Designing a minibinder against a DUF1330 domain protein

How can a small protein grip a helical surface where greasy side chains lie among charges of both signs? Covering nonpolar groups is usually favorable, but pulling a charge out of water is costly unless it finds a partner. That is the problem posed by this site on a DUF1330 domain-containing protein from Pseudomonadota, here approached with a 91-residue minibinder. All structures and effects below are computed predictions, plausible but never checked by measurement.

Target sequence: MEGKMSAYLIGKMSITDQARYDNYKRLTPDIVKAHGGRFISRGGQKFLLEGEAESRRVVIVEFPSVEAAQKFYNSEEYTKARHLREGAADEMQLFIVEGVDN

Starting binder: NEDSDAQPGEFSSADMPELIRVFTEVELPKVLEKPSTAGGDLFLLRTAYRHAEEALARAKNPRRKARLREFIRQVEALIGLFEYIKEAGAQ

Predicted starting complex, target first:
């Protein structure tokens, strides 16, 4: 079987309702794990090197493939989890970046 | 303060009532309308149940323990209700 490229789900958001967002944060790691993913960065400190600072919280989740990351996002579990954070964050961005082939 | 012995990522006195509110006020109407979607809710409720039990096992403050026991009972009731709705909609 030829190898699949890893995929990285990138999240950027500004939290505006901590209690709602905390419930989302608490329940999503189990969903990520169920789809073969792992957090590689989760709201960690940012160290600006060039350009304008990113003020939003940044999350990076590695999945074994783009398909796995898409299946995670479209899963019943994550769809319901997403409802927990409705209205709890501004400037929400979620997107998948394909990794490199090794 | 009952949250003083909570570890990072554990349920707090603010988080528990908010979770119950979402499942009773927001999710319950949705799954009553479309029972086939209850599986996602059940996954989240069972996950909350496990995390709350772990927090209860670590808690030392009596008021926090009581709050966690109450929360666990509420989550258990919601699991039973959502299981019933899902099963009834499958029949």
């Amino acid at each position: 079987m030829e190898g699949k490229m890893s995929a990285y789900l990138i999240g950027k958001m500004s939290i505006t309702d901590q209690a709602r967002y905390d419930n989302y944060k608490r329940l999503t790691p189990d969903i990520v794990k169920a789809h073969g993913g792992r957090f590689i960065s989760r709201g960690g400190q940012k160290f600006l090197l060039e350009g304008e600072a990113e003020s939003r919280r940044v999350v990076i989740v590695e999945f074994p493939s783009v398909e796995a990351a898409q299946k995670f996002y479209n899963s019943e579990e994550y769809t319901k989890a997403r409802h927990l954070r409705e209205g709890a964050a501004d400037e929400m961005q979620l997107f998948i970046v394909e990794g490199v082939d090794n | 303060n009952e949250d003083s012995d909570a570890q990072p990522g554990e349920f707090s006195s603010a988080d528990m009532p908010e979770l119950i509110r979402v499942f009773t006020e927001v999710e319950l109407p949705k799954v009553l309308e479309k029972p086939s979607t209850a599986g996602g809710d059940l996954f989240l409720l069972r996950t909350a149940y496990r995390h709350a039990e772990e927090a209860l096992a670590r808690a030392k403050n009596p008021r926090r323990k009581a709050r966690l026991r109450e929360f666990i009972r509420q989550v258990e009731a919601l699991i039973g209700l959502f299981e019933y709705i899902k099963e009834a909609g499958a029949q």

Each round makes changes to the working design, the best binder so far, which at first is the starting one. Changes always refer to the binder.

Round 1. Problem: Binder Phe23, in helix 1, grazes target Leu84, and binder Ser36, in helix 2, grazes target Glu76. What do F23A and S36H do to binding? Solution: They are predicted to weaken it greatly, leaving no reliable bound arrangement, and are discarded. Such faint contacts do not explain the loss, though Phe23 may support the binder's own fold.

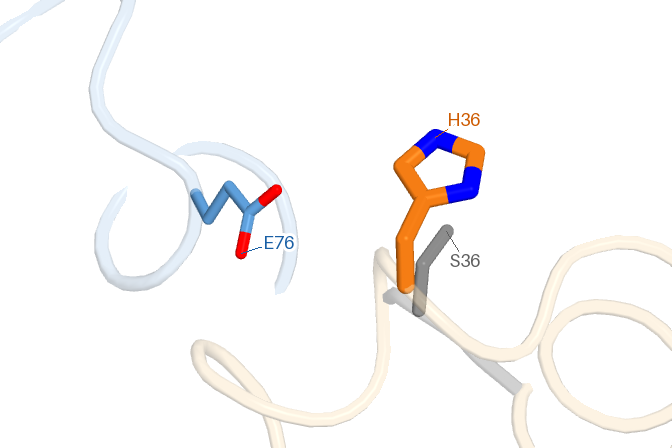
S36H beside target Glu76, with the old side chain gray, the new one orange and target residues blue, as in all the close-ups. Each close-up shows one of several predicted models, with close polar atoms joined by dashes; some don't hold up in repeat predictions, and the text doesn't count them.

Round 2. Problem: Binder Phe11, in a loop, rests against target Arg26. Binder Glu27, in helix 1, forms a salt bridge with target Lys80 and a hydrogen bond with target His83. Which way does binding move with F11S and E27P? Solution: Steeply downward in the model, which cannot place the binder with confidence. Serine offers little packing surface, while proline removes the charge and may distort the helix. Neither is kept.

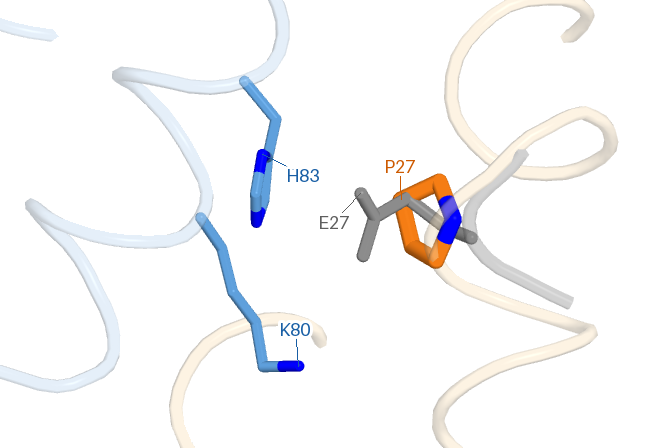
E27P with target Lys80 and His83.

Round 3. Problem: Binder Leu19, in helix 1, lies against target Asn23, and binder Glu27 pairs with target Lys80 and His83. Would L19Y and E27R disrupt binding? Solution: Yes, severe disruption is predicted, and the pair is dropped. Arginine would put a positive charge beside the target's lysine, and tyrosine may be too bulky. Both replacements of Glu27 remove its acid, but neither comes alone.

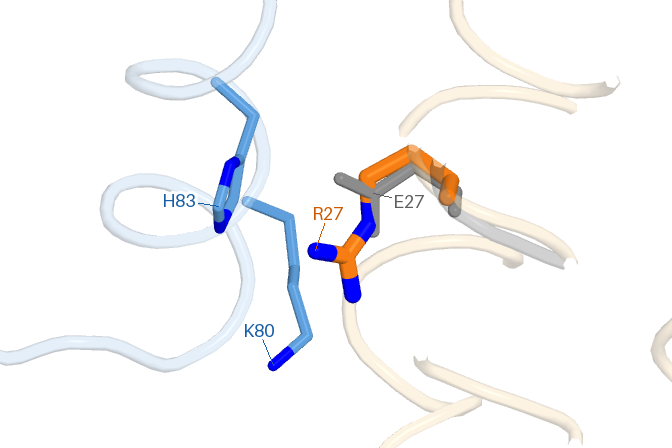
E27R with target Lys80 and His83.

Round 4. Problem: Binder Asp15, in helix 1, makes a salt bridge to target Arg26 and a backbone hydrogen bond with target Asn23, but sits near the like charge of target Asp22. Binder Thr37, in helix 2, hydrogen-bonds to target Lys80. How do D15W and T37M look for binding? Solution: Very poor; predicted binding collapses and both are set aside. Larger, greasier side chains probably fit badly among these polar partners.

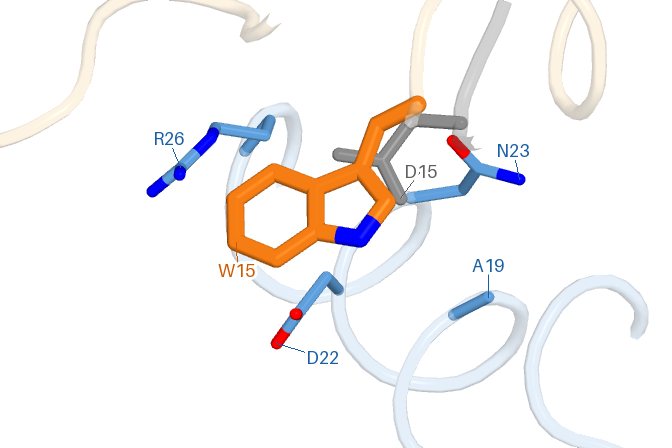
D15W with target Ala19, Asp22, Asn23 and Arg26.

Round 5. Problem: Binder Asp15 meets target Asp22, Asn23 and Arg26, and binder Leu19 also touches that asparagine. Binder Thr47, in helix 2, packs against target Leu27 and Asp30. Do D15Y, L19V and T47N make the association less stable? Solution: Yes, far less stable by prediction, so none is retained. A ring may crowd position 15, valine has a shorter reach, and asparagine lacks threonine's methyl group. Any of these could be responsible.

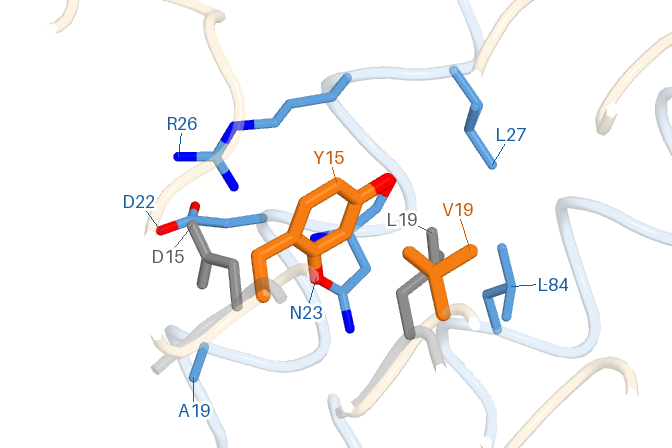
D15Y and L19V with target Ala19, Asp22, Asn23, Arg26, Leu27 and Leu84.

Round 6. Problem: In the binder's first helix, Glu18 forms a salt bridge with target Arg20, and Val22 touches target Leu84. In its second, Leu44 nestles against target Leu27, Lys80 and Ala81. What do E18Q, V22Y and L44V do to binding? Solution: They are expected to weaken it sharply, and the working design stands. No dependable complex emerges. A lost charge pair or a gap at position 44 could explain this, and the tyrosine's effect cannot be separated out.

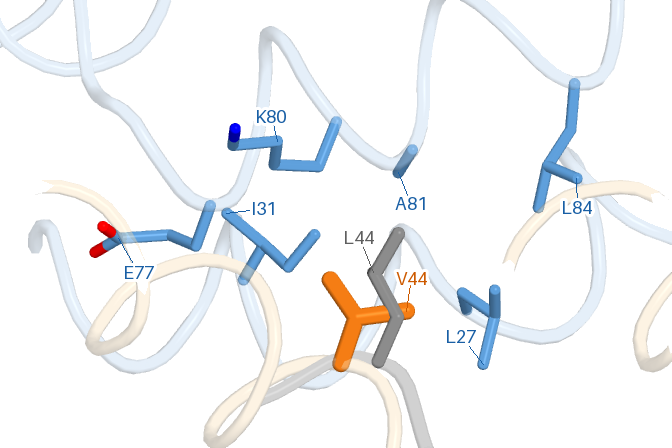
L44V with target Leu27, Ile31, Glu77, Lys80, Ala81 and Leu84.

Round 7. Problem: Binder Phe43, in helix 2, covers target Asp30, Ile31 and Glu77. Binder Leu44 contacts target Leu27, Lys80 and Ala81, and binder Leu19 contacts target Asn23. In which direction do L19S, F43L and L44I send binding? Solution: Far downward, the model predicts, and all are rejected. Two side chains shrink and the third branches closer to the backbone. Shape may matter here as well as greasiness.

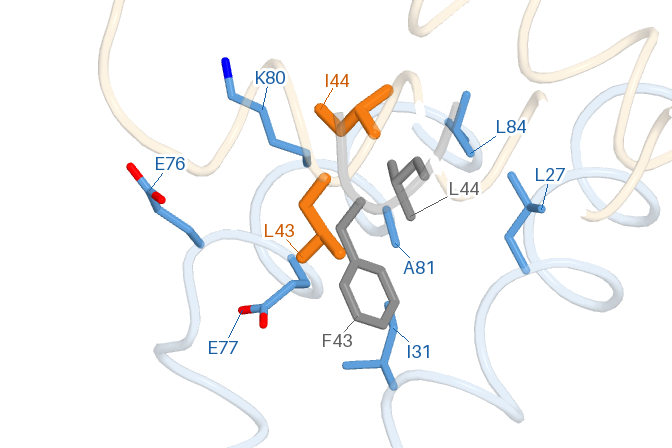
L44I and F43L, overlaid on the earlier design's pose, with target Leu27, Ile31, Glu76, Glu77, Lys80, Ala81 and Leu84.

Round 8. Problem: Binder Glu10, in the loop, hydrogen-bonds to target Arg26 through its backbone, while binder Leu44 sits against target Leu27, Lys80 and Ala81. Would E10Y and L44V disrupt binding? Solution: Yes, heavily in the prediction, so both go. A backbone bond need not depend on the side chain, and L44V also appears in round 6. Suspicion therefore leans toward valine's short reach, without proof.

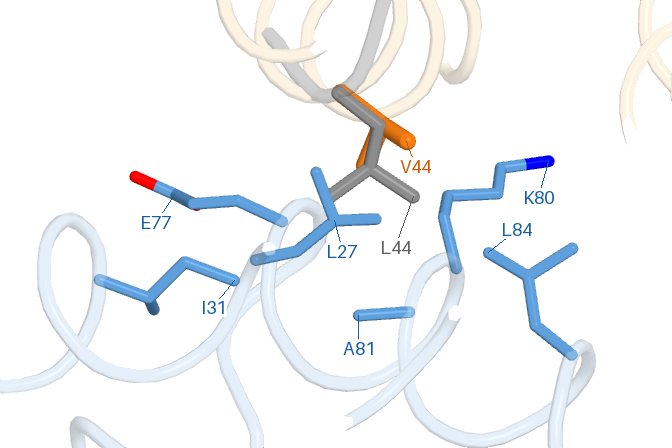
L44V among target Leu27, Ile31, Glu77, Lys80, Ala81 and Leu84.

Round 9. Problem: Binder Asp15 lies by target Asp22, Asn23 and Arg26, and binder Thr37 bonds to target Lys80. Binder Gly40, in helix 2, just brushes target Glu76, Glu77 and Lys80. How do D15E, T37V and G40E look for binding? Solution: Much worse as modelled, with no convincing docking, and none carries forward. Valine lacks threonine's hydroxyl, and a glutamate at position 40 may be both cramped and repelled by the target's acids.

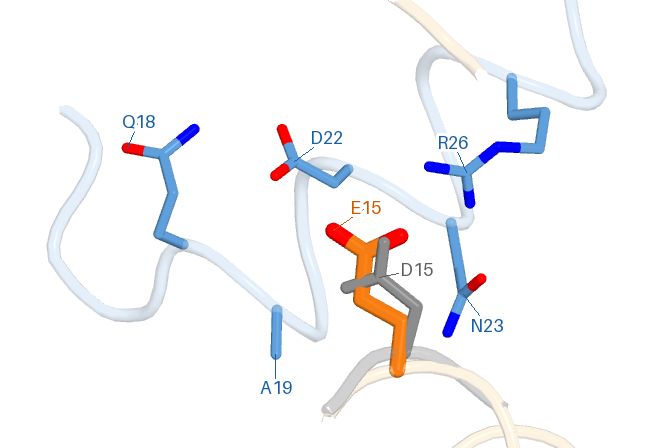
D15E, overlaid on the earlier design's pose, with target Gln18, Ala19, Asp22, Asn23 and Arg26.

Round 10. Problem: Binder Arg21, in helix 1, sits near the like charge of target Arg20. In helix 2, binder Thr47 touches target Leu27 and Asp30, and binder His51 hydrogen-bonds to that aspartate. Do R21E, T47N and H51D make the association less stable? Solution: Yes, its predicted stability plunges, and the set is abandoned. Any relief at position 21 may be outweighed by the new acid facing target Asp30, or by poorer packing at position 47.

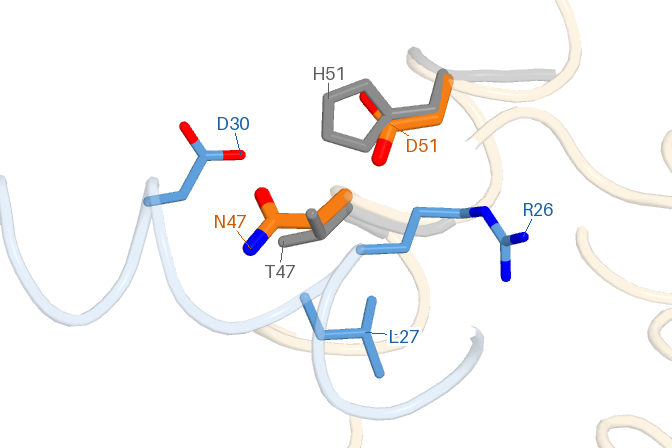
H51D and T47N with target Arg26, Leu27 and Asp30.

Round 11. Problem: The backbone of binder Glu10 bonds to target Arg26, and the ring of binder Phe43 spans target Asp30, Ile31 and Glu77. What do E10F and F43K do to binding? Solution: They weaken it drastically in the model and are not adopted. Lysine might seem suited to two acids, but it probably covers the isoleucine poorly. The loop change could also contribute.

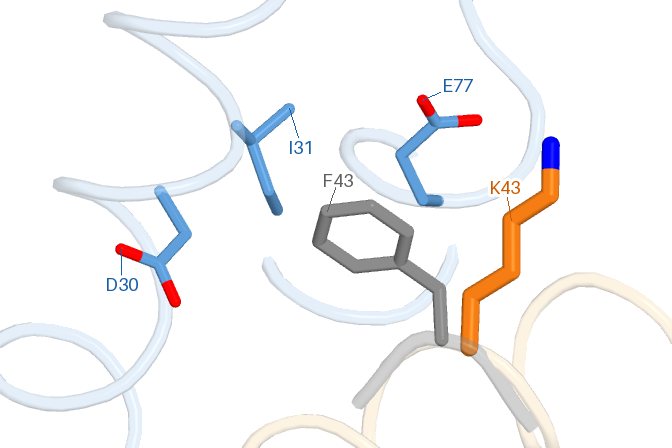
F43K with target Asp30, Ile31 and Glu77.

Round 12. Problem: Binder Asp15 bonds to target Asn23 and is caught between attraction to target Arg26 and repulsion from target Asp22. Binder Arg63, in helix 3, has no lasting target contact. Which way does binding move with D15Q and R63K? Solution: Neither way; predicted binding holds about steady, so the working design stays. Gln15 packs against target Asp22 and Asn23, bonds to the former's backbone and keeps its own backbone bond to the latter. Binder Leu19 also reaches target Leu84. These gains and the relieved repulsion plausibly offset the lost salt bridge.

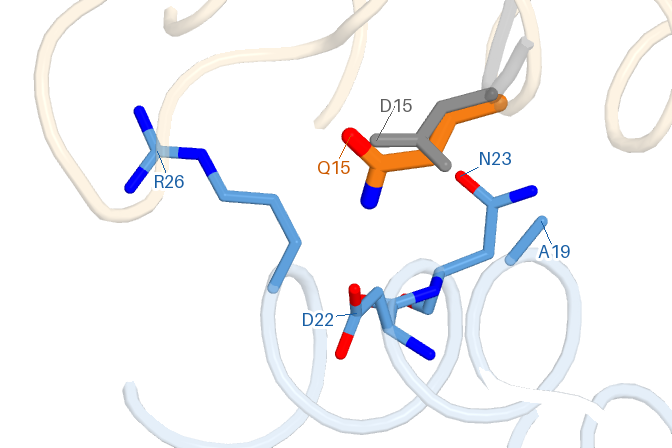
D15Q with target Ala19, Asp22, Asn23 and Arg26.

Round 13. Problem: Binder Gly40 skims target Glu76, Glu77 and Lys80, and binder Thr47 leans on target Leu27 and Asp30. Would G40R and T47N disrupt binding? Solution: Yes, the computed loss is large, and both are dropped. Position 40 has now fared badly with either charge, suggesting a lack of room. However, T47N also appears in two earlier large losses and could be the cause.

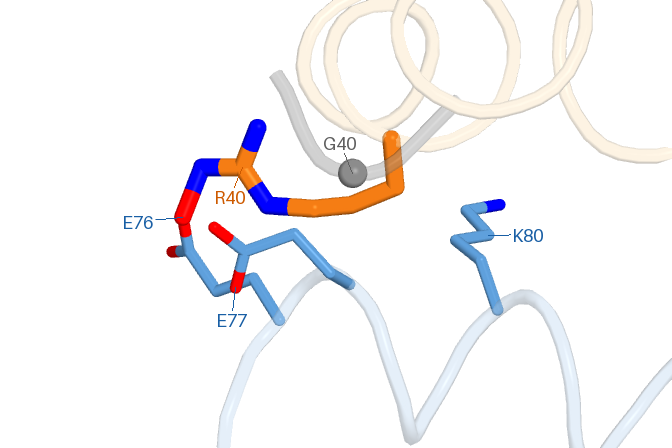
G40R with target Glu76, Glu77 and Lys80.

Round 14. Problem: Binder Leu19 presses on target Asn23, and binder Arg21 lies close to target Arg20. How do L19N and R21Y look for binding? Solution: Very poor by prediction, with the binder's placement left uncertain, and neither is kept. Removing a repulsion sounds helpful, but position 19 may need a sizeable, flexible nonpolar chain, which asparagine cannot supply.

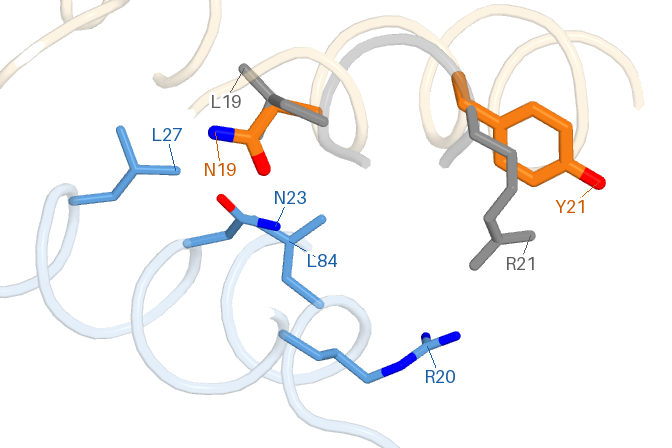
L19N and R21Y with target Arg20, Asn23, Leu27 and Leu84.

Round 15. Problem: Binder Asp15 faces target Asp22, Asn23 and Arg26, and binder Val22 touches target Leu84. Binder Leu42, in helix 2, has no steady partner on the target. Do D15Q, V22Y and L42I make the association less stable? Solution: No, it is predicted to become more stable, and this is the new working design. Gln15 repeats its round 12 contacts, while Ile42 stays off the target. Tyr22 packs against target Leu84 and hydrogen-bonds to the backbone of His83 and Leu84. Binder Leu19 also reaches that leucine, and binder Gly39 and Gly40 gain backbone bonds to target Glu76. Hydrogen bonds from binder Glu10 to target Arg26 and from binder Glu27 to target His83 disappear. Since D15Q brought no clear gain earlier, the tyrosine is a plausible contributor, though it is not isolated.

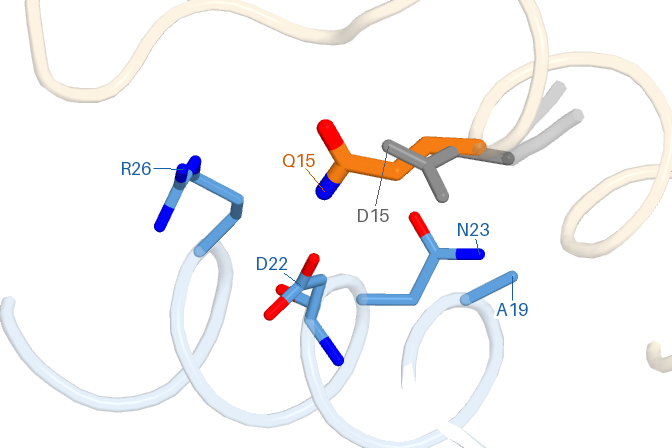
D15Q beside target Ala19, Asp22, Asn23 and Arg26.

Round 16. Problem: Binder Gln15 now packs against and bonds to target Asp22 and Asn23, while binder Ser36 grazes target Glu76. What do Q15N and S36E do to binding? Solution: They strengthen it in the model, and both join the working design. Asn15 keeps the backbone bond to target Asn23 and packs against it and target Ala19, but lets go of target Asp22. Glu36 still only grazes target Glu76. These contacts do not clearly explain the gain.

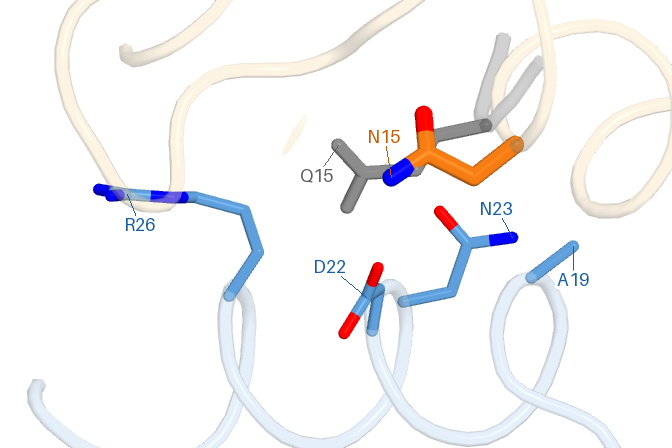
Q15N with target Ala19, Asp22, Asn23 and Arg26.

Round 17. Problem: Binder Ala38, in helix 2, makes faint contact with target Glu76, and binder Leu44 fits against target Leu27, Lys80 and Ala81. In which direction do A38L and L44R send binding? Solution: Sharply downward in the prediction, with no trustworthy complex, so both are discarded. Arginine would push a long, charged chain into a largely nonpolar spot beside a lysine. Along with the valine and isoleucine variants, this suggests a close fit for leucine, though each has companion changes.

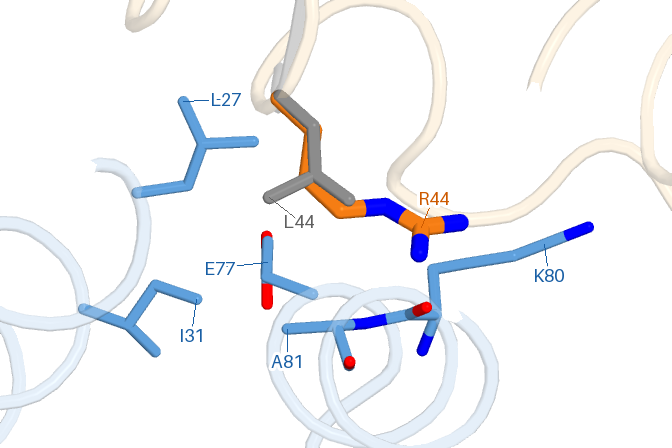
L44R, overlaid on the earlier design's pose, with target Leu27, Ile31, Glu77, Lys80 and Ala81.

Round 18. Problem: Binder Glu18 packs against and forms a salt bridge with target Arg20, and binder Leu19 touches target Asn23 and Leu84. Would E18D and L19M disrupt binding? Solution: No, modelled binding looks undisturbed, and the working design is unchanged. Asp18 keeps the salt bridge but loses the packing, while Met19 keeps leucine's partners and adds target Leu27. Elsewhere, binder Tyr22 gains a bond to the backbone of target Lys80, and binder Gly40 loses its bond to target Glu76. Preserving the charge and the greasy reach probably explains the tolerance.

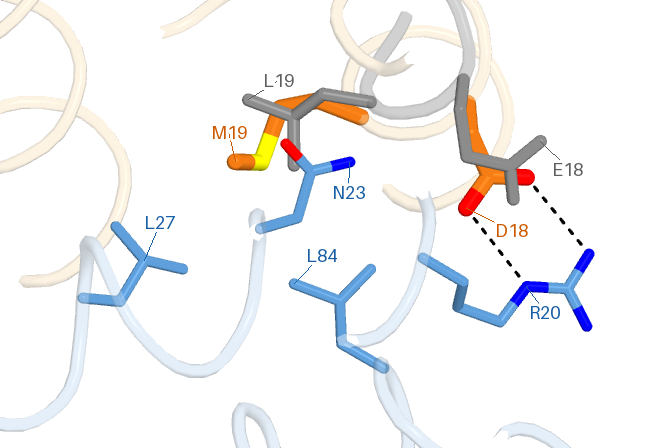
L19M and E18D with target Arg20, Asn23, Leu27 and Leu84.

Round 19. Problem: Binder Asn15 rests on target Ala19 and Asn23, bonding to the latter through its backbone. Binder Gly39, in helix 2, lightly touches target Glu76. How do N15Q and G39Y look for binding? Solution: Promising; predicted binding improves, and both are kept. Gln15 recovers its contacts with target Asp22 and adds another hydrogen bond to target Asn23. Tyr39 lies across target Glu76 and Glu77 and hydrogen-bonds to the latter. Binder Leu19 reaches target Leu27, although binder Tyr22 stops packing against target His83 and binder Gly40 loses its bond to target Glu76. The new ring probably adds useful surface, but either change could drive the gain.

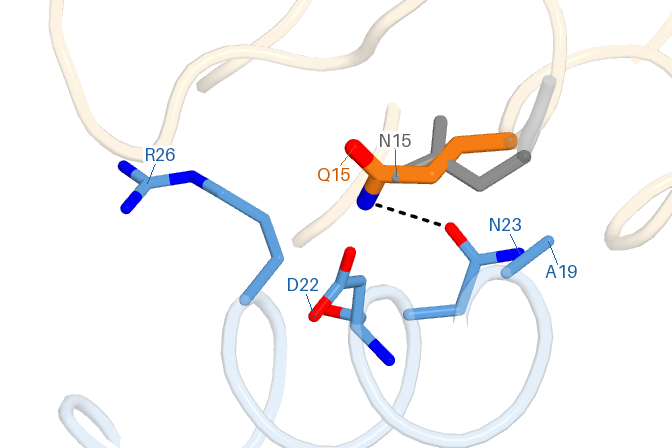
N15Q with target Ala19, Asp22, Asn23 and Arg26.

The round 19 design is the best overall. It differs from the start by D15Q, V22Y, S36E, G39Y and L42I, has a confidently modelled interface, and is predicted to bind far better.

Final binder: NEDSDAQPGEFSSAQMPELIRYFTEVELPKVLEKPETAYGDIFLLRTAYRHAEEALARAKNPRRKARLREFIRQVEALIGLFEYIKEAGAQ

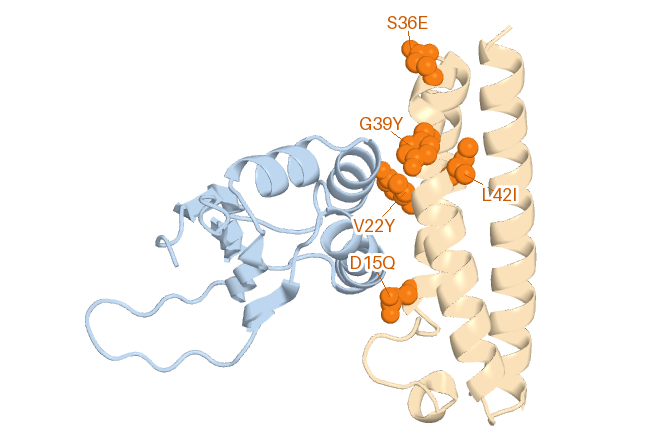
The final complex, with the target pale blue, the binder pale orange and side chains that differ from the start shown as orange spheres.

What does this target want from a binder? The predictions favor a well-fitted nonpolar center: binder Leu44 against target Leu27 and Ala81, binder Phe43 over target Ile31, and binder Thr47 beside target Leu27. Binder position 19 suits leucine or methionine, reaching target Asn23, Leu27 and Leu84.

Around that center, they favor matched polar partners. An acid at binder position 18 meets target Arg20, binder Glu27 and Asp41 meet target Lys80, and binder Arg50 and His51 meet target Asp30. The best designs carry a neutral amide at position 15, by target Asp22 and Asn23. The final one has tyrosines at 22 and 39, which both pack and hydrogen-bond, near target Leu84 and Glu77 respectively.

The predictions argue against reshaping or charging binder positions 43 and 44, rings at 15, short or aromatic side chains at 19, long charged ones at 40, asparagine at 47, and removing the acid at 27. Because every round combines changes, these preferences remain inferences about individual positions.